Designing a nanobody against Treponema pallidum HPr

The target is the phosphocarrier protein HPr from Treponema pallidum.

Target sequence: MVVKTVRVLNRAGVHARPAALIVQAASRFDSKIMLVRDTIRVNAKSIMGVMAMAAGCGSELELVVEGPDEVAALSAIERLFQNKFEEE

Starting nanobody, numbered sequentially along the chain: EVQLVESGGGLVQPGRSLTLSCAASGFTYSNTFYGWYRQAPGKQRELVAAINDVETAYIDSVRGRFTISRDNAKNSIYLQMNSLRPEDTALYYCARIDVPLSTARVTEYWGQGTQVTVSS

This is the structural model for those sequences.
């Protein structure tokens, strides 16, 4: 199991497009991938869960990954946050 | 052509109910979902509820009060809004989000919106 804090850096936050990018990337991996904000814990492979998290700009999330490809999965998801989902 | 037409908005007293409808047309792709969004004056547009072939999701402020549903025979998406509060006052939009598996591109289609006003 690997855990890392990620931060929402794009101005619009995790709206429909960033949510879709997260789900697409997460779904390529066998590992369980969770995003945690305060009391909200969502499966990063569930578009409905990620959207309902409603994470705004500046929000910090825990990225929790466990599985056979957990290191690669963590890196892939972290990169989306670091690149601001290719948005301002 | 994808077209989304919302209806069912209106002026209601607090505690009452409304049902919003979204008539959807056009073709469907895999990895498509529909959502209801709302925008209050001076605020950013926010998700309210979303639905796809597998599951539904709601933001916390409407969970237990609002229900999103889909009627595939009528190509329609509904939002049942119960126990309405003044803070639910907003322009409500139906949206379709296409997420093609082979690209990072997301396509969003938006309706024109239907006004919901909750006031004494």
């Amino acid at each position: 199991m690997v855990v890392k804090t990620v931060r929402v850096l794009n101005r619009a936050g995790v709206h429909a497009r960033p949510a879709a990018l997260i789900v697409q990337a997460a779904s390529r991996f066998d590992s369980k991938i969770m995003l945690v904000r305060d009391t909200i814990r969502v499966n990063a492979k569930s578009i409905m869960g990620v959207m309902a998290m409603a994470a705004g700009c500046g929000s910090e999330l825990e990225l929790v990954v466990e599985g056979p490809d957990e290191v690669a999965a963590l890196s892939a998801i972290e990169r989306l946050f670091q690149n601001k989902f290719e948005e301002e | 052509e994808v077209q989304l037409v919302e209806s069912g908005g209106g002026l209601v007293q607090p505690g009452r109910s409304l049902t919003l409808s979204c008539a959807a047309s056009g073709f469907t792709y895999s990895n498509t979902f529909y959502g209801w969004y709302r925008q209050a004056p001076g605020k950013q547009r926010e998700l309210v509820a979303a639905i796809n072939d597998v599951e539904t999701a709601y933001i916390d402020s409407v969970r237990g009060r609002f229900t999103i549903s889909r009627d595939n025979a009528k190509n329609s998406i509904y939002l049942q809004m119960n126990s309405l509060r003044p803070e639910d006052t907003a322009l409500y939009y139906c949206a379709r989000i296409d997420v093609p598996l082979s690209t990072a591109r997301v396509t969003e289609y938006w309706g024109q919106g239907t006004q919901v006003t909750v006031s004494s």

All structures and binding outcomes here are computed predictions, and none comes from an experiment.

The first candidate makes Val106Tyr and Glu108Gln in the nanobody's CDR3 loop. Its parent, the best design so far, is the starting sequence, which has no reliable placement on HPr and so no contacts to consult. What comes of adding an aromatic ring and removing a negative charge?

Prediction: The candidate is a poorer predicted binder. Its placement is also uncertain, so no contact explains the result.

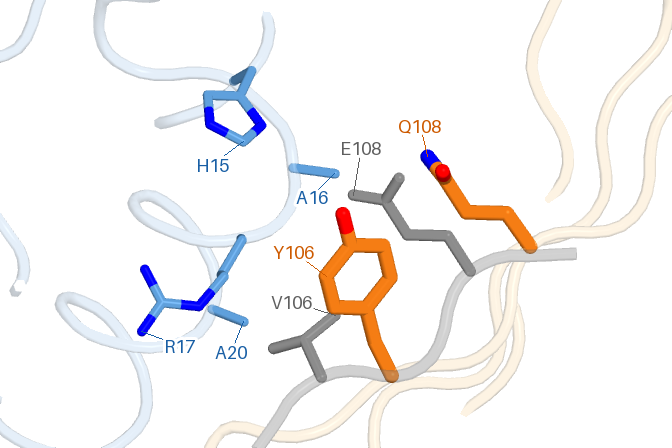
Val106Tyr and Glu108Gln near target His15, Ala16, Arg17 and Ala20, with old side chains gray, new ones orange and target residues blue. Each close-up shows one of several predicted models, with close polar atoms joined by dashes; the description keeps to bonds found in a majority of the models.

What if Glu55Leu and Thr56Leu make two polar CDR2 positions hydrophobic?

Prediction: The pair gives a poorer predicted binder, still without a dependable position on HPr.

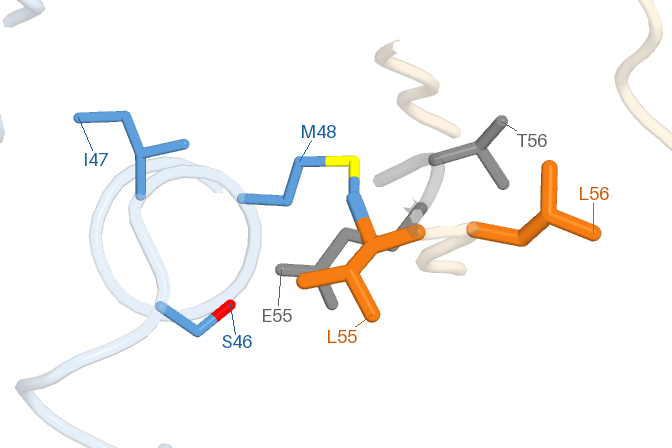
Glu55Leu and Thr56Leu beside target Ser46, Ile47 and Met48.

Tyr29Phe removes a hydroxyl from CDR1, and Ala57Pro restricts the CDR2 backbone. How do they fare together?

Prediction: This is a poorer predicted binder than the parent. The complex stays ill defined, and the two effects cannot be separated.

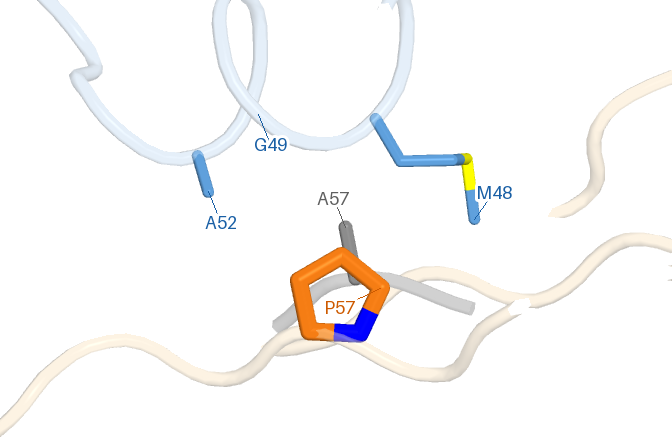
Ala57Pro with target Met48, Gly49 and Ala52.

How does Glu55Asn do, replacing an acidic CDR2 side chain with a shorter, neutral amide?

Prediction: A poorer predicted binder results, with no trustworthy contacts to say why.

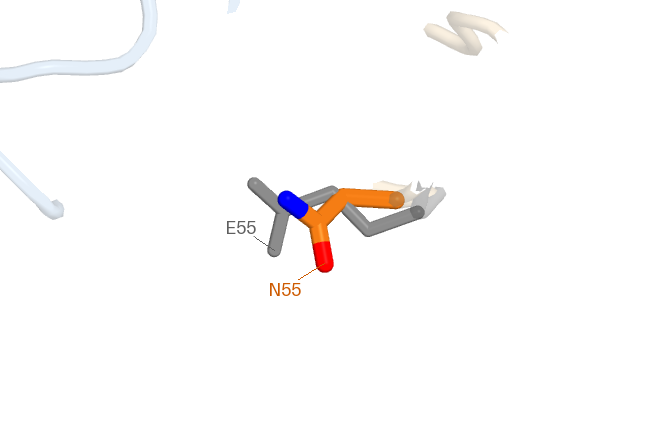
Glu55Asn, with the parent overlaid on the candidate's pose and no target residue near enough to draw.

Ala57Trp exchanges a methyl group in CDR2 for a broad indole ring. What does that bulk do?

Prediction: It makes a poorer predicted binder and leaves the docking unresolved.

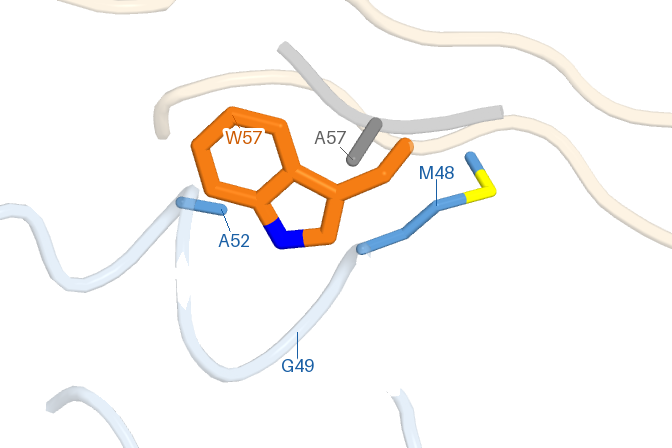
Ala57Trp near target Met48, Gly49 and Ala52.

What about tryptophan in place of a small polar CDR2 residue, through Asn52Trp?

Prediction: This too is a poorer predicted binder of uncertain placement. The starting sequence remains the parent.

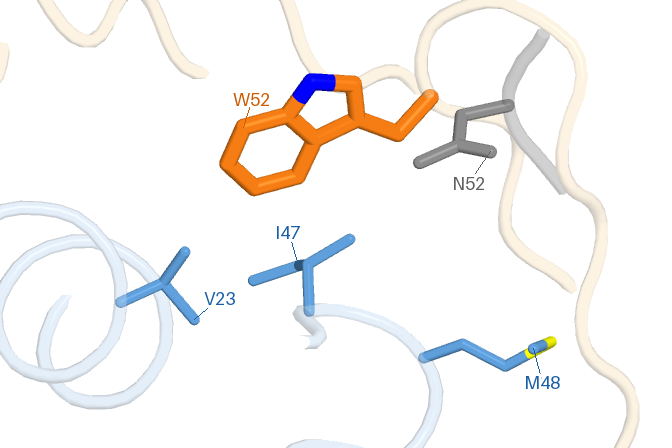
Asn52Trp with target Val23, Ile47 and Met48.

Ala104Leu extends a small CDR3 side chain into a longer, branched hydrocarbon. How does the candidate compare?

Prediction: It is a better predicted binder and becomes the parent. The nanobody now takes a credible position, with Leu104 resting against target Ala20, Leu21 and Gln24. These lie together on one face of a helix, and leucine probably covers nonpolar surface there that alanine cannot fully reach.

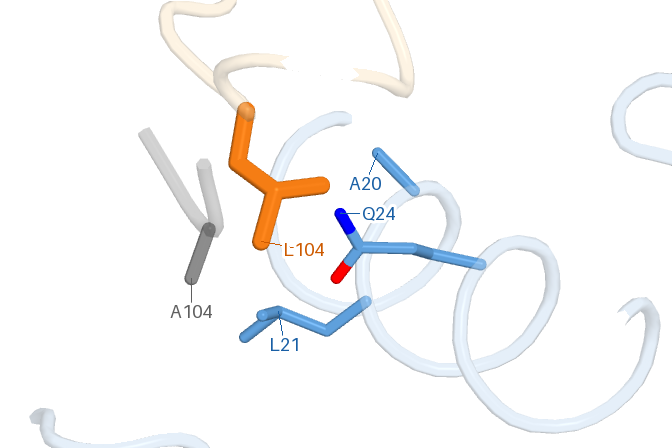
Ala104Leu beside target Ala20, Leu21 and Gln24.

Leu104Val puts a shorter hydrophobic residue where leucine meets target Ala20, Leu21 and Gln24. What follows?

Prediction: Valine yields a poorer predicted binder, and the defined placement disappears. With less reach and a branch close to the backbone, it may be unable to settle against the helix.

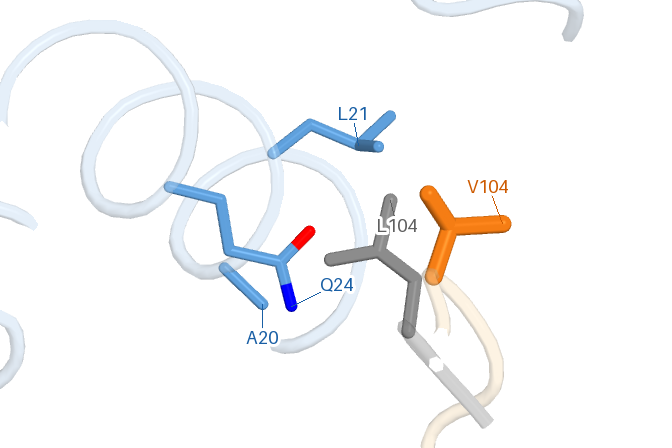
Leu104Val with target Ala20, Leu21 and Gln24.

In the parent's CDR3, Ser102 only grazes target Gln24, while Leu104 lies against target Ala20, Leu21 and Gln24. What happens with Ser102Pro and Leu104Ala together?

Prediction: The candidate is probably a poorer predicted binder, and the parent stays. The Pro102 backbone forms a hydrogen bond with target Gln24, but Ala104 reaches only Ala20 and Leu21. Binder Leu101 loses its own backbone bond to Gln24, and binder Leu47 and Ile97 part from target Ala52 and Ala16, respectively. These losses may outweigh the new bond.

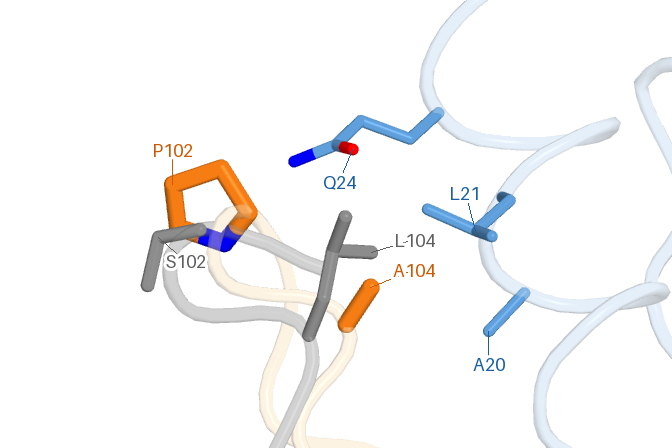
Ser102Pro and Leu104Ala near target Ala20, Leu21 and Gln24.

Phe33 in CDR1 contacts target Ile47, Met48 and Met51, whereas Pro100 in CDR3 has no consistent partner on HPr. What is the effect of Phe33Met with Pro100Asn?

Prediction: Together they make a better predicted binder, and both carry forward. Met33 keeps target Met48 and Met51 but not Ile47, Asn100 makes no lasting contact, and the binder's Ser102 backbone gains a hydrogen bond to target Gln24. Flexible methionine may fit the target's methionines more easily, or removing proline may let CDR3 adjust; neither substitution is tested alone.

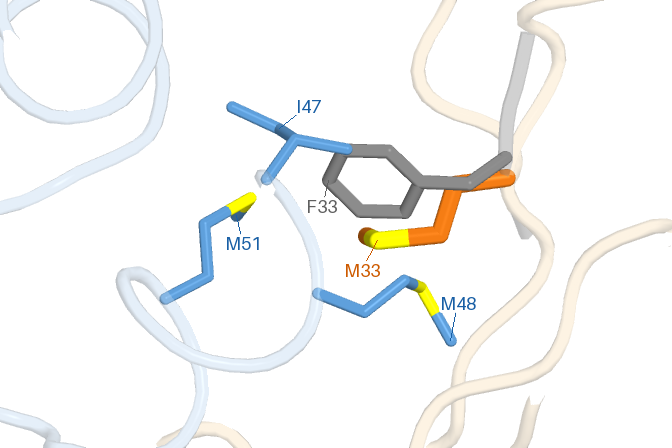
Phe33Met with target Ile47, Met48 and Met51.

Ala57 in CDR2 touches target Met48, and Val106 in CDR3 touches target Ala16 and Arg17. How does enlarging both, through Ala57Leu and Val106Trp, turn out?

Prediction: The result is a far poorer predicted binder that can no longer be placed reliably. Crowding at either site could be responsible.

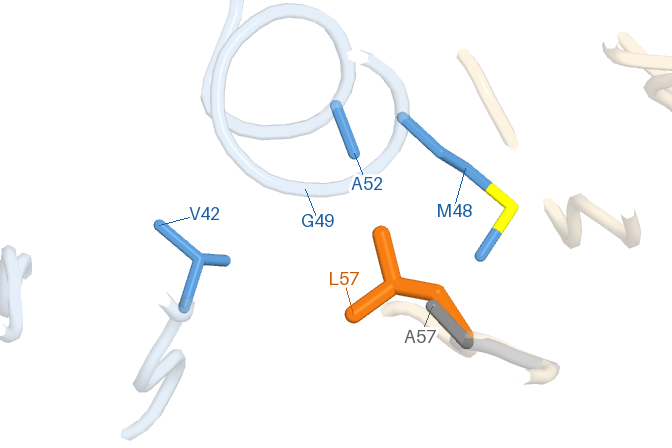
Ala57Leu near target Val42, Met48, Gly49 and Ala52, with the parent overlaid on the candidate's pose.

What does Leu104Trp do, bringing a large aromatic group to the CDR3 contact with target Ala20, Leu21 and Gln24?

Prediction: It produces a much poorer predicted binder. Trp104 meets target Ala20, Val23 and Gln24, and binder Ile97 gains target Met51. However, binder Leu101 loses its contacts with Ala20 and Val23 and its backbone hydrogen bond to Gln24. The ring appears to displace a neighbour that already serves this part of the helix.

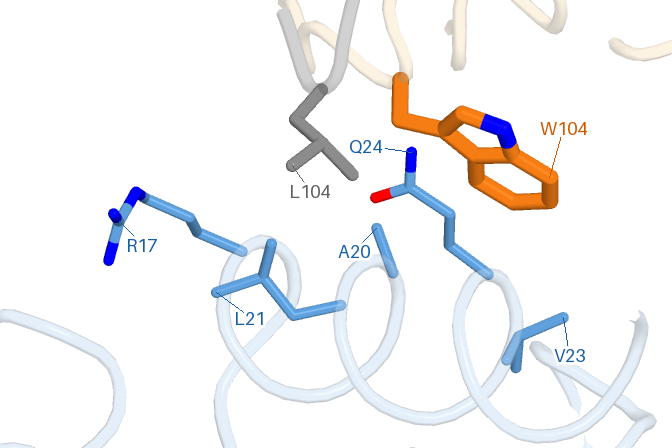
Leu104Trp among target Arg17, Ala20, Leu21, Val23 and Gln24.

Ser102 in CDR3 bonds to target Gln24 through its backbone. Does Ser102Asn change anything?

Prediction: The candidate is about as good a predicted binder as the parent, which is kept. The bond persists, plausibly because it does not need a particular side chain. Binder Ile59 gains contact with target Ala52, and the Leu104 backbone bonds to target Arg17, yet these additions bring no clear benefit.

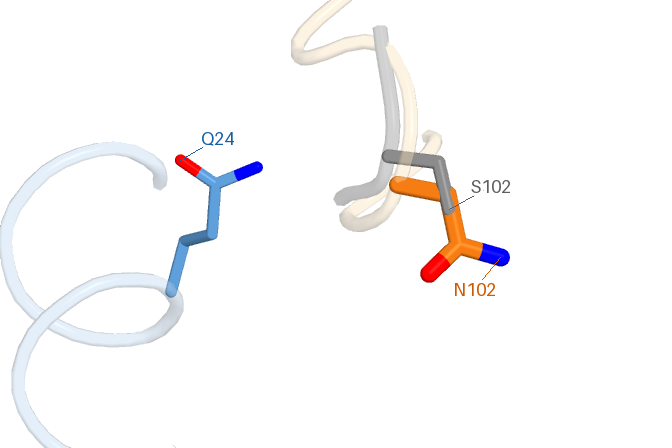
Ser102Asn beside target Gln24.

Asn52 in CDR2 sits against target Met48. What if Asn52Ile gives that methionine a hydrophobic partner?

Prediction: The nanobody becomes a far poorer predicted binder and loses its settled position. Asparagine's shape or polarity may support the CDR2 conformation, so a nonpolar neighbour does not necessarily call for a nonpolar residue.

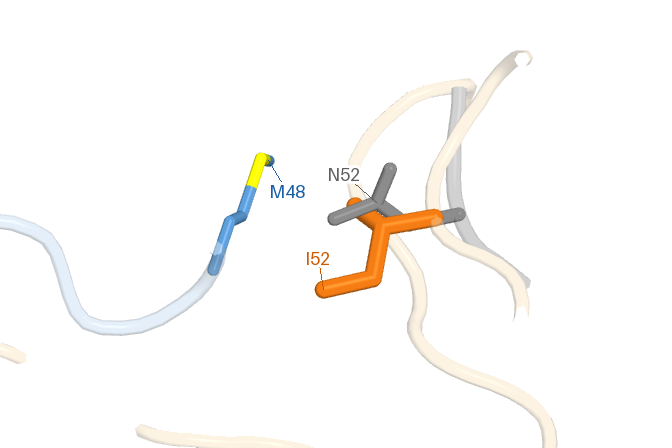
Asn52Ile near target Met48, with the parent overlaid on the candidate's pose.

Ala57Val modestly enlarges the CDR2 residue touching target Met48, while Val106Trp replaces the CDR3 valine against target Ala16 and Arg17. How does this pairing fare?

Prediction: It is a much poorer predicted binder, with no dependable docking. Val106Trp is a plausible cause, since both candidates containing it fall sharply, but both also enlarge binder position 57, so the blame remains unassigned.

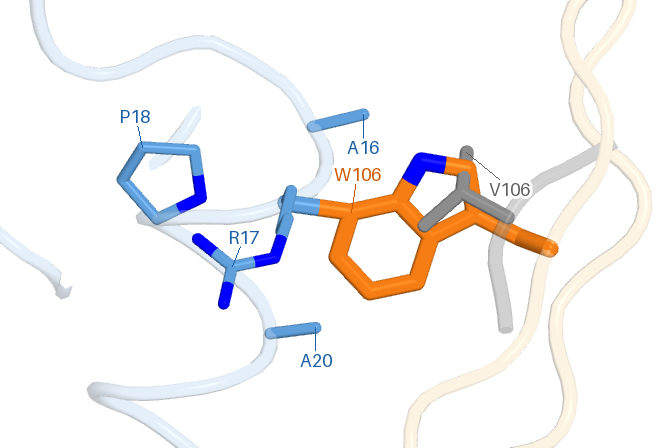
Val106Trp with target Ala16, Arg17, Pro18 and Ala20.

Leu104Met sets an unbranched, flexible chain where the CDR3 leucine meets target Ala20, Leu21 and Gln24. What is the outcome?

Prediction: This candidate is a slightly better predicted binder and becomes the parent. Met104 keeps those partners and adds a backbone hydrogen bond to target Arg17. In exchange, binder Ser102 loses its bond to Gln24, and binder Val106 loses target Ala16. Methionine may let the loop shift while still covering the helix, a trade consistent with the small gain.

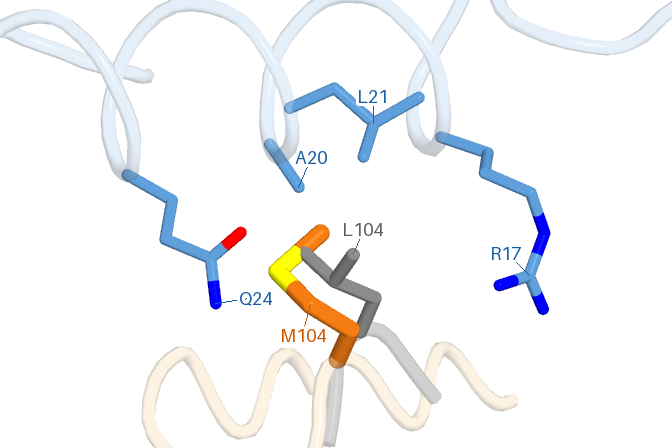
Leu104Met beside target Arg17, Ala20, Leu21 and Gln24.

The best design overall carries Phe33Met, Pro100Asn and Ala104Met. It is a far better predicted binder than the starting nanobody, although confidence in its modelled interface is only moderate.

Final sequence: EVQLVESGGGLVQPGRSLTLSCAASGFTYSNTMYGWYRQAPGKQRELVAAINDVETAYIDSVRGRFTISRDNAKNSIYLQMNSLRPEDTALYYCARIDVNLSTMRVTEYWGQGTQVTVSS

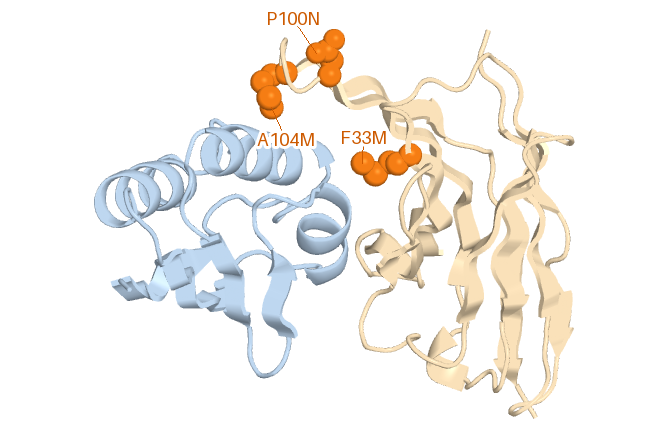
The final complex, with HPr pale blue, the nanobody pale orange and the side chains that differ from the start as orange spheres.

Against HPr, the predictions favor a binder that covers two largely nonpolar helical patches. CDR3 takes the first: Met104 lies on target Ala20, Leu21 and Gln24, Leu101 on Ala20 and Val23, Ile97 on Ala16, and Val106 on Arg17. Backbone hydrogen bonds to target Arg17 and Gln24 accompany this packing. Binder position 104 gives the clearest lesson, favoring a medium-sized hydrophobic chain such as leucine or methionine. Alanine and valine seem too short there, and tryptophan too bulky. Position 102 accepts serine or asparagine.

The second patch centres on target Met48 and Met51. Binder Met33, favored together with Asn100, touches both, while binder Ala50, Asn52, Glu55 and Ala57 gather around Met48, and Glu55 forms a hydrogen bond with target Ser46. From the nanobody's framework, Leu47 meets target Met51 and Ala52, and Asp60 meets target Ile40. The predictions favor keeping the small or polar CDR2 residues, since every candidate that alters that loop is a poorer predicted binder. They argue against large hydrophobic replacements at binder position 52, and against enlarging positions 57 and 106 together.